Designing a minibinder against a DinB family protein

A glycine sits midway along a helix of our target, a DinB family protein from Chloroflexota. With no side chain, it leaves room for a binder to lie close. Every structure and outcome here comes from a prediction model, so treat them as informed guesses rather than measurements.

Here is the target: MGCGKEDAMPTEPQYFAQVIERIARDVIAQLQGLSDSTLNRPAPIPDANTLFALGTHTVGMGEFWVLALVGGRRIERDRSAEFRATGDGPAFIARFERWIADVHAVLDDLPAAALDQPANPPAEFRLTGNLGAQPLTGRDCLLHVVEHSATHLGQIQITVQLFAALDRGLVKPAGG

And here is our starting binder, 72 residues long: HDDDDFEELFSSEEGIIAALDIIRNYYGRGGPFDDFFIAMQINRLAQKMLEYLIKTKNIDLLQILLTIMQKY

This is the structural model for those sequences.
């Protein structure tokens, strides 16, 4: 008698893939169907990132920490360019779909023991969050992606909510 | 229900300060929140706070909330 795949508990790497996908799909749900002008719209807050920049950074960060540092893929990353990124919505959503597929490609067959192996991100990336100052494992990289992706989902959710309120006249930029 | 709990939390200065501190630590320091479910609850807290501050026209606190959420 064989156990069906839907009956088996996920391995630790498979669990991380499921959580990362859930966050990414929540981002897609927030951004899908928004106009290009909305995705690239500046919020009325100094130095605020656009929805497009936040999403681009989310995927860029995830690709580096999961695909490169855990998965061993060669990834060229320009972090600062992520925050300047603009573009069209359909191409942007397609990038999130490719990101989800790549996460599963790296993690679904990864042995759980691989998460205990050391990963040493370049110094410029070691200053993010609680993980910035220490030798890291693959597990630490996945935990960073989960936390950091969830943070950006929250920023995206608030920004979409703010734009909707501004468009409906519920909030005024000055004097309210 | 969750909405009633949030309304009660935001009805006092102490509750608002506590909520802002939770949100600030999450978004400002890359905090100790490596539990997915906790992260989602903090995001929901921030969404509910935004809704409440818009409803009550509290522009000063709205600006503070939006500013602390832009840090990363």
């Amino acid at each position: 008698m064989g156990c069906g795949k839907e009956d088996a508990m996920p391995t630790e790497p498979q669990y991380f893939a499921q959580v990362i996908e859930r966050i990414a799909r929540d981002v897609i749900a927030q951004l899908q169907g928004l106009s290009d002008s909305t995705l690239n719209r500046p919020a009325p807050i100094p130095d605020a990132n656009t929805l497009f920049a936040l999403g681009t950074h989310t995927v860029g960060m995830g690709e580096f920490w999961v695909l490169a540092l855990v998965g061993g893929r060669r990834i060229e990353r320009d972090r600062s360019a992520e925050f300047r990124a603009t573009g069209d919505g359909p191409a942007f959503i397609a990038r999130f779909e490719r990101w989800i597929a790549d996460v599963h490609a790296v993690l679904d067959d990864l042995p759980a023991a691989a998460l205990d192996q050391p990963a040493n991100p370049p110094a410029e990336f070691r200053l993010t969050g609680n993980l910035g100052a220490q030798p890291l494992t693959g597990r630490d990289c996945l935990l960073h992606v989960v936390e950091h992706s969830a943070t950006h989902l929250g920023q995206i959710q608030i920004t979409v909510q703010l734009f909707a309120a501004l468009d409906r006249g519920l909030v005024k930029p000055a004097g309210g | 229900h969750d909405d009633d709990d949030f309304e009660e939390l935001f009805s006092s200065e102490e509750g608002i300060i506590a909520a802002l501190d939770i949100i600030r630590n999450y978004y400002g320091r890359g905090g100790p929140f490596d539990d997915f479910f906790i992260a989602m609850q903090i995001n929901r807290l921030a969404q509910k706070m935004l809704e409440y501050l818009i409803k009550t026209k509290n522009i000063d606190l709205l600006q503070i909330l939006l500013t602390i959420m832009q840090k990363y």

That glycine is the target's G154, and the binder's Y27 and N43 rest against it. Binder helix 2 meets the target around T151, helix 3 runs from V19 and I23 across to Q161, and helix 4 reaches I45 and V171. All changes are to the binder, each made on the best design so far, the incumbent.

Trial 1 makes A46Y and L66E, and with these in place the binder is predicted to bind far worse. The model finds no reliable pose. Before, A46 in helix 3 lay against the target's I158, and L66 in helix 4 against I45 and L162. Tyrosine may be too bulky, or glutamate's charge ill suited to oily neighbours; we cannot separate the two.

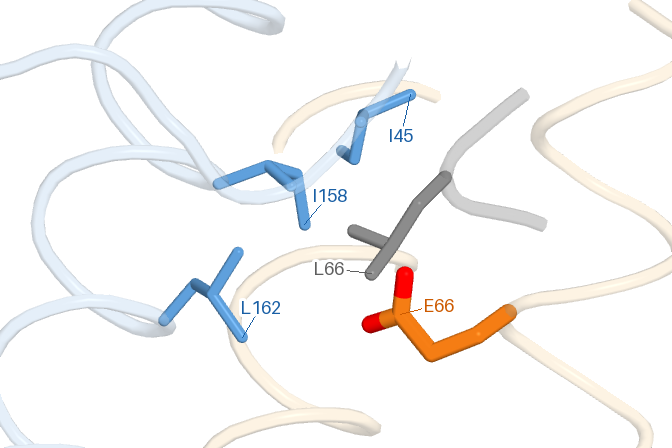
L66E near target I45, I158 and L162, with the variant laid onto the earlier pose, the old side chain gray, the new one orange and target residues blue. The close-ups each come from a single predicted structure, whose polar contacts are dashed; some don't hold up in repeat predictions, and the text doesn't count them.

Trial 2 is Q47W. Next to the incumbent, this variant is predicted to bind far worse, and its placement is uncertain. Q47, in helix 3, had leaned on the target's Q157, with a backbone hydrogen bond to Q161. A large, rigid ring probably fits poorly among these polar side chains.

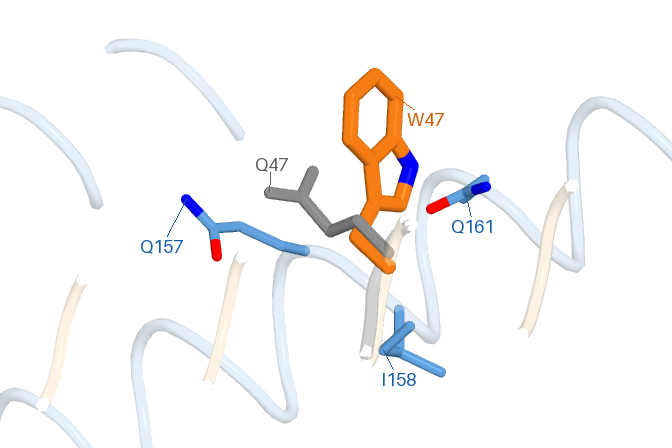
Q47W near target Q157, I158 and Q161, with the variant laid onto the earlier pose.

Trial 3 pairs G31L with F36N. Following these changes, the modelled complex is far less stable, with no dependable pose. The binder's loop residue G31 had hydrogen-bonded through its backbone to E147, while F36 in helix 3 covered the target's V19, R22, I23 and V146. Leucine may strain the loop, and asparagine is a poor cover for a largely hydrophobic patch. Either could be responsible.

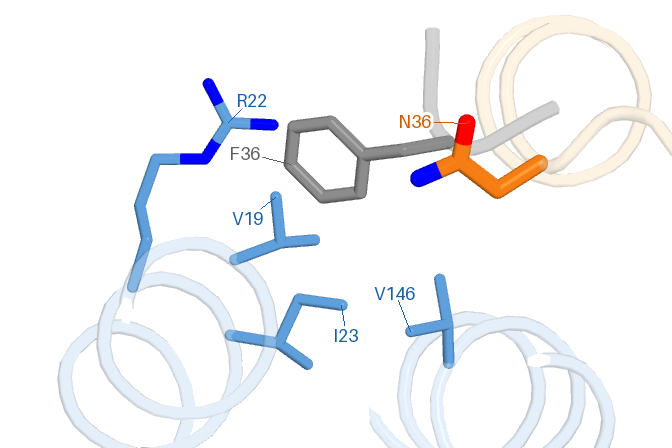
F36N with target V19, R22, I23 and V146.

Trial 4 brings a binder carrying P32S, K55E and Q63W, which outperforms the incumbent in predicted binding. None of the old residues had a steady contact. Now S32 grazes the target's E147 and E55 stays unengaged, but W63, in helix 4, settles against P44, I45, P173 and A174. The binder's Y27 also gains a hydrogen bond to the T151 backbone, and L66 reaches I158. Tryptophan's broad face suits proline-rich loops, making it the likeliest contributor, though it is not tested alone. All three changes carry forward.

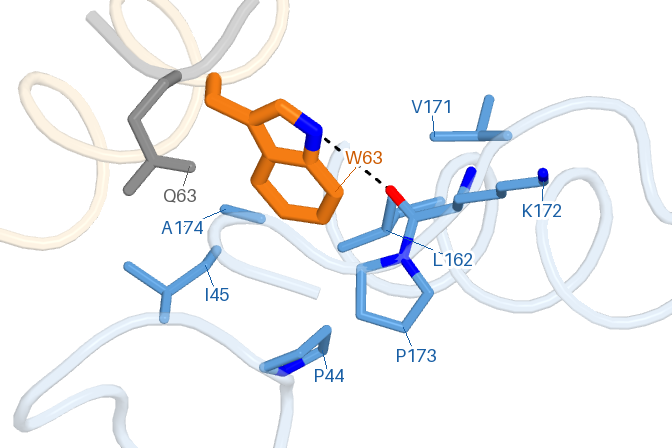
Q63W with target P44, I45, L162 and V171 through A174.

Trial 5 makes D34G and I59F, and with them the binder is predicted to bind better. Loop position 34 merely trades a glancing touch on the target's L143 for one on E147. In helix 4, I59 had no steady partner, whereas F59 lies along L170, V171 and K172. That added nonpolar contact may outweigh the loss of Y27's new hydrogen bond and of F36's contact with the target's R22. We keep both changes.

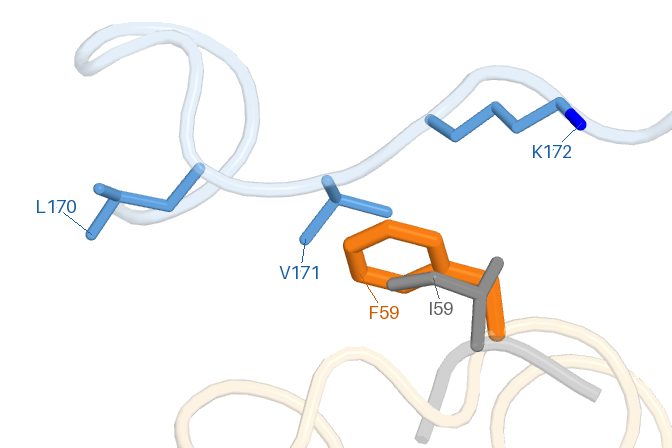
I59F with target L170, V171 and K172.

Trial 6 is I22R. Against the incumbent, this variant is expected to bind better. Neither side chain at this helix 2 position steadily touches the target, so direct contact does not explain it. Nearby, though, the binder's Y26 now packs and hydrogen-bonds with T151, and R29 forms a salt bridge with E147. Perhaps the helix seats itself differently. This becomes the incumbent.

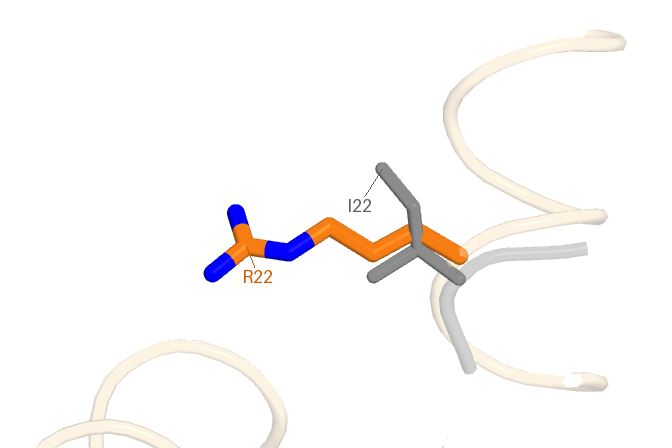
I22R, with no target residue close enough to draw.

Trial 7 combines A39G and Q47E in helix 3, after which the computed complex is far less stable. G39 loses alanine's light touch on the target's E147, A150 and T151. E47 still meets Q157 and Q161, but no longer hydrogen-bonds to Q157. The binder's Y26 loses contacts with E147 and T151, and F33 leaves D140. Glycine may loosen the helix, or the new charge may be unwelcome.

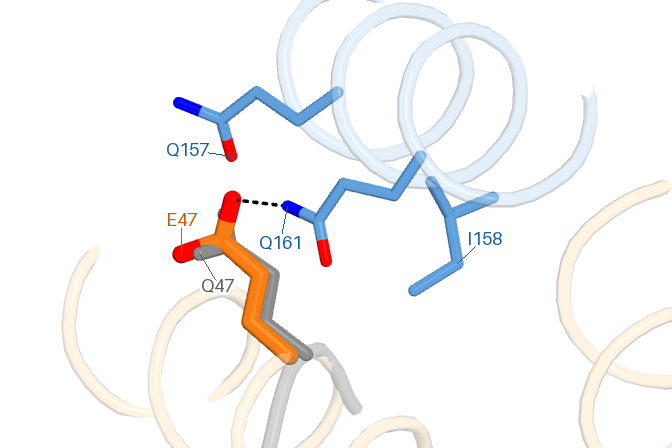
Q47E with target Q157, I158 and Q161.

Trial 8 gives us a binder with A46S and K71T, which roughly matches the incumbent in predicted binding. Serine brushes the target's I158 just as alanine does, and position 71, in the tail, has no steady contact either way. Another small residue seems to fit at 46. The incumbent stays, as it does after any tie.

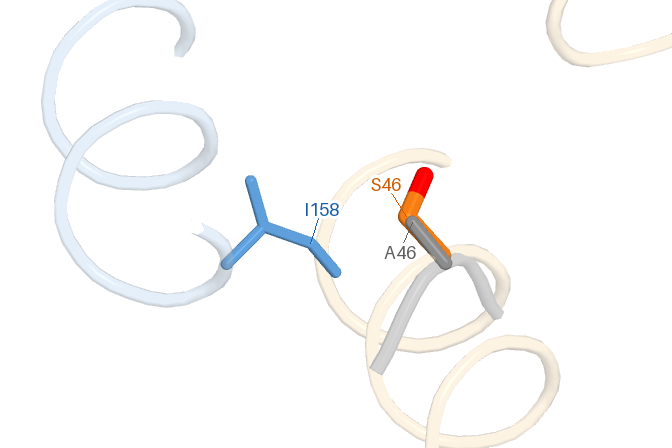
A46S with target I158.

Trial 9 makes L50F, E51D and I54V, all in helix 3, and the binder is expected to bind about the same. F50 keeps leucine's contacts with the target's I158 and Q161 and adds L162 and A165. D51 hydrogen-bonds to Q161, which glutamate only grazed, and V54 covers L170 and V171 as isoleucine did. Meanwhile the binder's F36 loses A150. The added contacts bring no net gain.

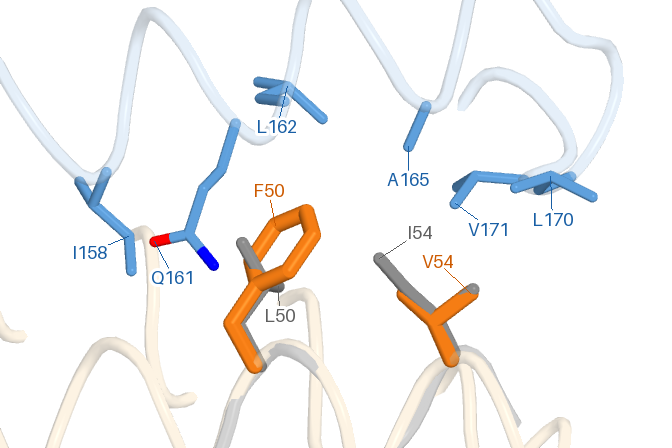
L50F and I54V with target I158, Q161, L162, A165, L170 and V171.

Trial 10 is Y26F, F36L and Q70L. Beside the incumbent, this variant is predicted to bind about equally well. Lacking a hydroxyl, F26 gives up hydrogen bonds to the target's E147 and T151 but still rests on T151. L36 keeps only V146. In helix 4, L70 keeps I45 and exchanges A48 for Q155 and I158, while the binder's Y72 leaves T151 and H152. Either the losses are cheap or L70 offsets them.

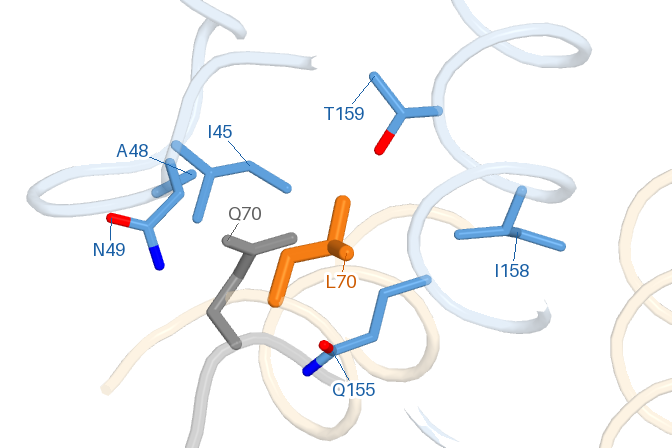
Q70L with target I45, A48, N49, Q155, I158 and T159.

Trial 11 makes M40F and M69F, and the modelled complex that follows is far less stable. Position 40, in helix 3, shifts from the target's L153 to I23 and A150. Position 69, in helix 4, keeps I158 and adds T159 and L162, but loses its backbone hydrogen bond to Q155. The binder's Y26 comes off T151, and F36 off A150. Rigid rings may displace the binder where flexible methionines could adapt.

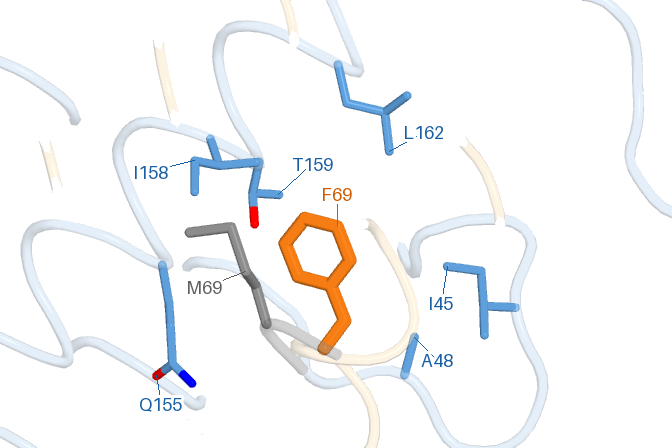
M69F with target I45, A48, Q155, I158, T159 and L162, the old binder laid onto the new pose.

Trial 12 presents a binder carrying W63I, T67I and M69F, all in helix 4, which falls far short of the incumbent in predicted binding. I63 holds none of tryptophan's contacts with the target's P44, I45, L162, V171, P173 and A174. Position 67 still just skims I45. F69 keeps the Q155 hydrogen bond this time, yet the binder's Y26 again leaves T151. The missing tryptophan is an obvious suspect, but M69F has now accompanied two large drops.

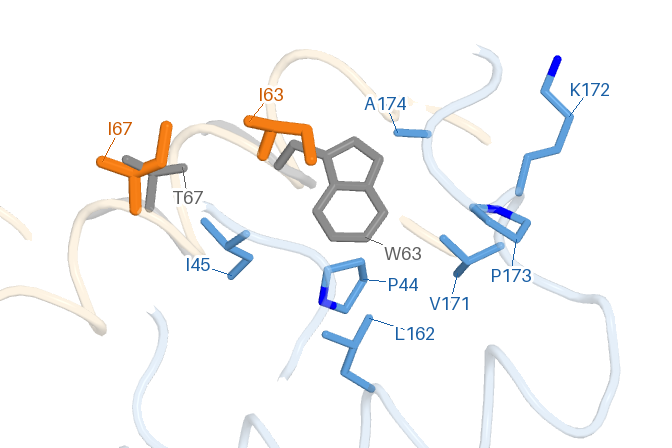
W63I and T67I with target P44, I45, L162 and V171 through A174.

Trial 13 joins Y26F, L50F and I54V, and with these the binder's predicted binding is much the same. F26 again stays on the target's T151 without hydrogen bonds, F50 extends to L162 and A165, and V54 keeps V171 but not L170. A second tie with Y26F suggests that the hydroxyl is dispensable.

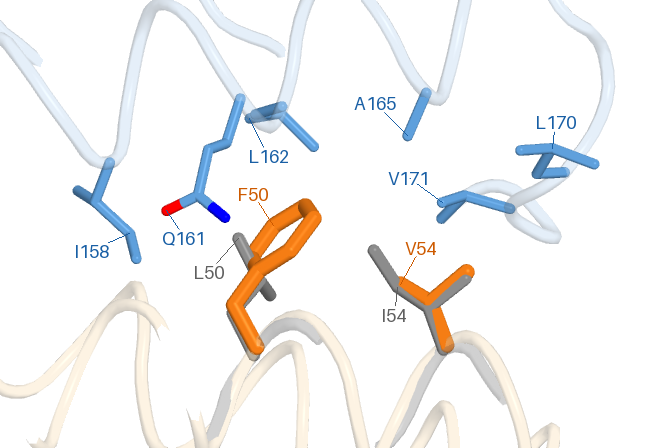
L50F and I54V with target I158, Q161, L162, A165, L170 and V171.

Trial 14 is L50F alone. Compared with the incumbent, it is expected to bind about equally well. The ring again adds the target's L162 and A165, while the binder's Q47 loses its backbone hydrogen bond to Q161. Leucine apparently does enough here already.

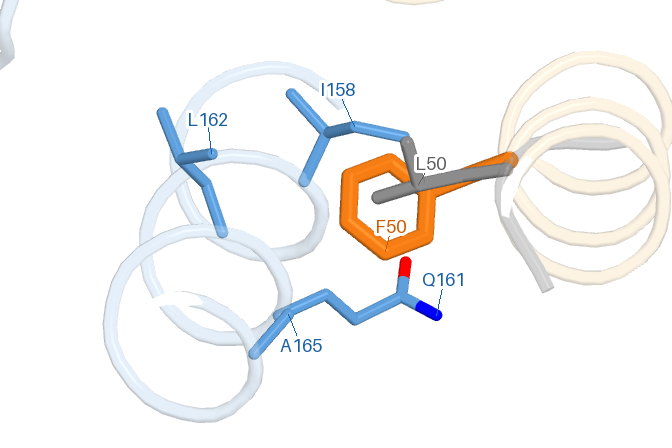
L50F with target I158, Q161, L162 and A165.

Trial 15 makes D35E, N43D and E51W. Following these, the predicted complex is far less stable. Loop position 35 still only brushes the target's E147. In helix 3, D43 stays on G154, but its hydrogen bond moves from the backbone of A150 to that of G154. W51 gains contact with Q161 and A165. The contacts do not clearly explain the drop. One possibility is that aspartate, lacking asparagine's amide donor, buries a charge against the target's backbone.

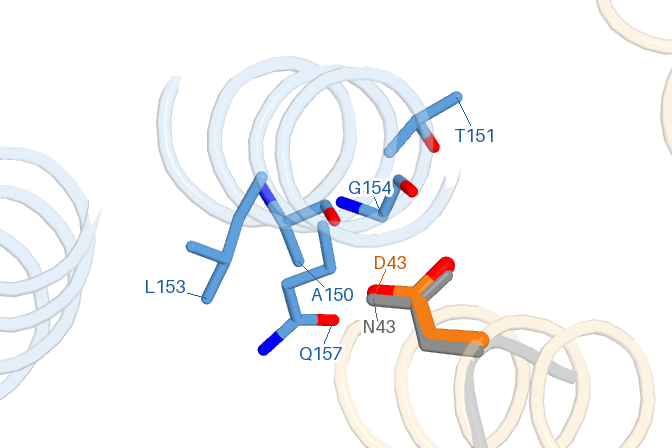
N43D with target A150, T151, L153, G154 and Q157.

The best design overall is therefore the one from trial 6, carrying I22R, P32S, D34G, K55E, I59F and Q63W. It is predicted to bind far better than the start, with a confidently modelled interface.

Its sequence is: HDDDDFEELFSSEEGIIAALDRIRNYYGRGGSFGDFFIAMQINRLAQKMLEYLIETKNFDLLWILLTIMQKY

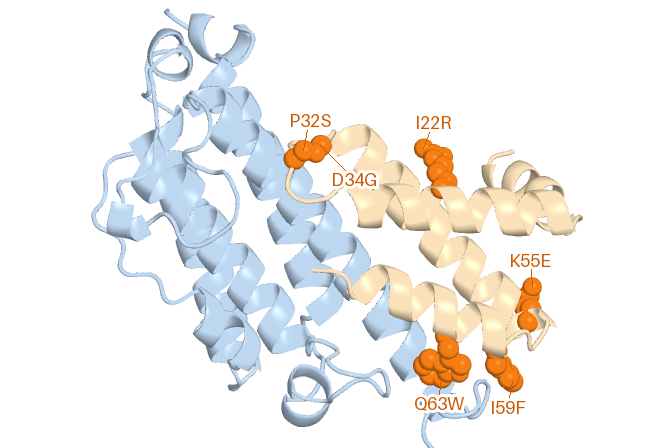
The whole final complex, target pale blue and binder pale orange, with side chains that differ from the start as orange spheres.

So what does this target want? The predictions favor large aromatics at binder positions 59 and 63, against the target's L170 to A174 loop and P44 and I45. They favor hydrophobic residues at 36, by V146; at 50 and 66, by I158; and at 54, by V171. At 50, leucine and phenylalanine serve equally. Along the central target helix, the preferred arrangement has neutral amides at binder 43 and 47, a small residue at 46, methionines at 40 and 69, and an aromatic at 26 on T151. Arginine at 22 is predicted to help, apparently indirectly, alongside the salt bridge from binder R29 to target E147.

The clearest thing to avoid is tryptophan at 47. With less certainty, since these changes came in groups, the predictions also argue against negative charge at 43, 47 or 66, rings at 40, 46 or 69, a small polar residue at 36, and shrinking W63.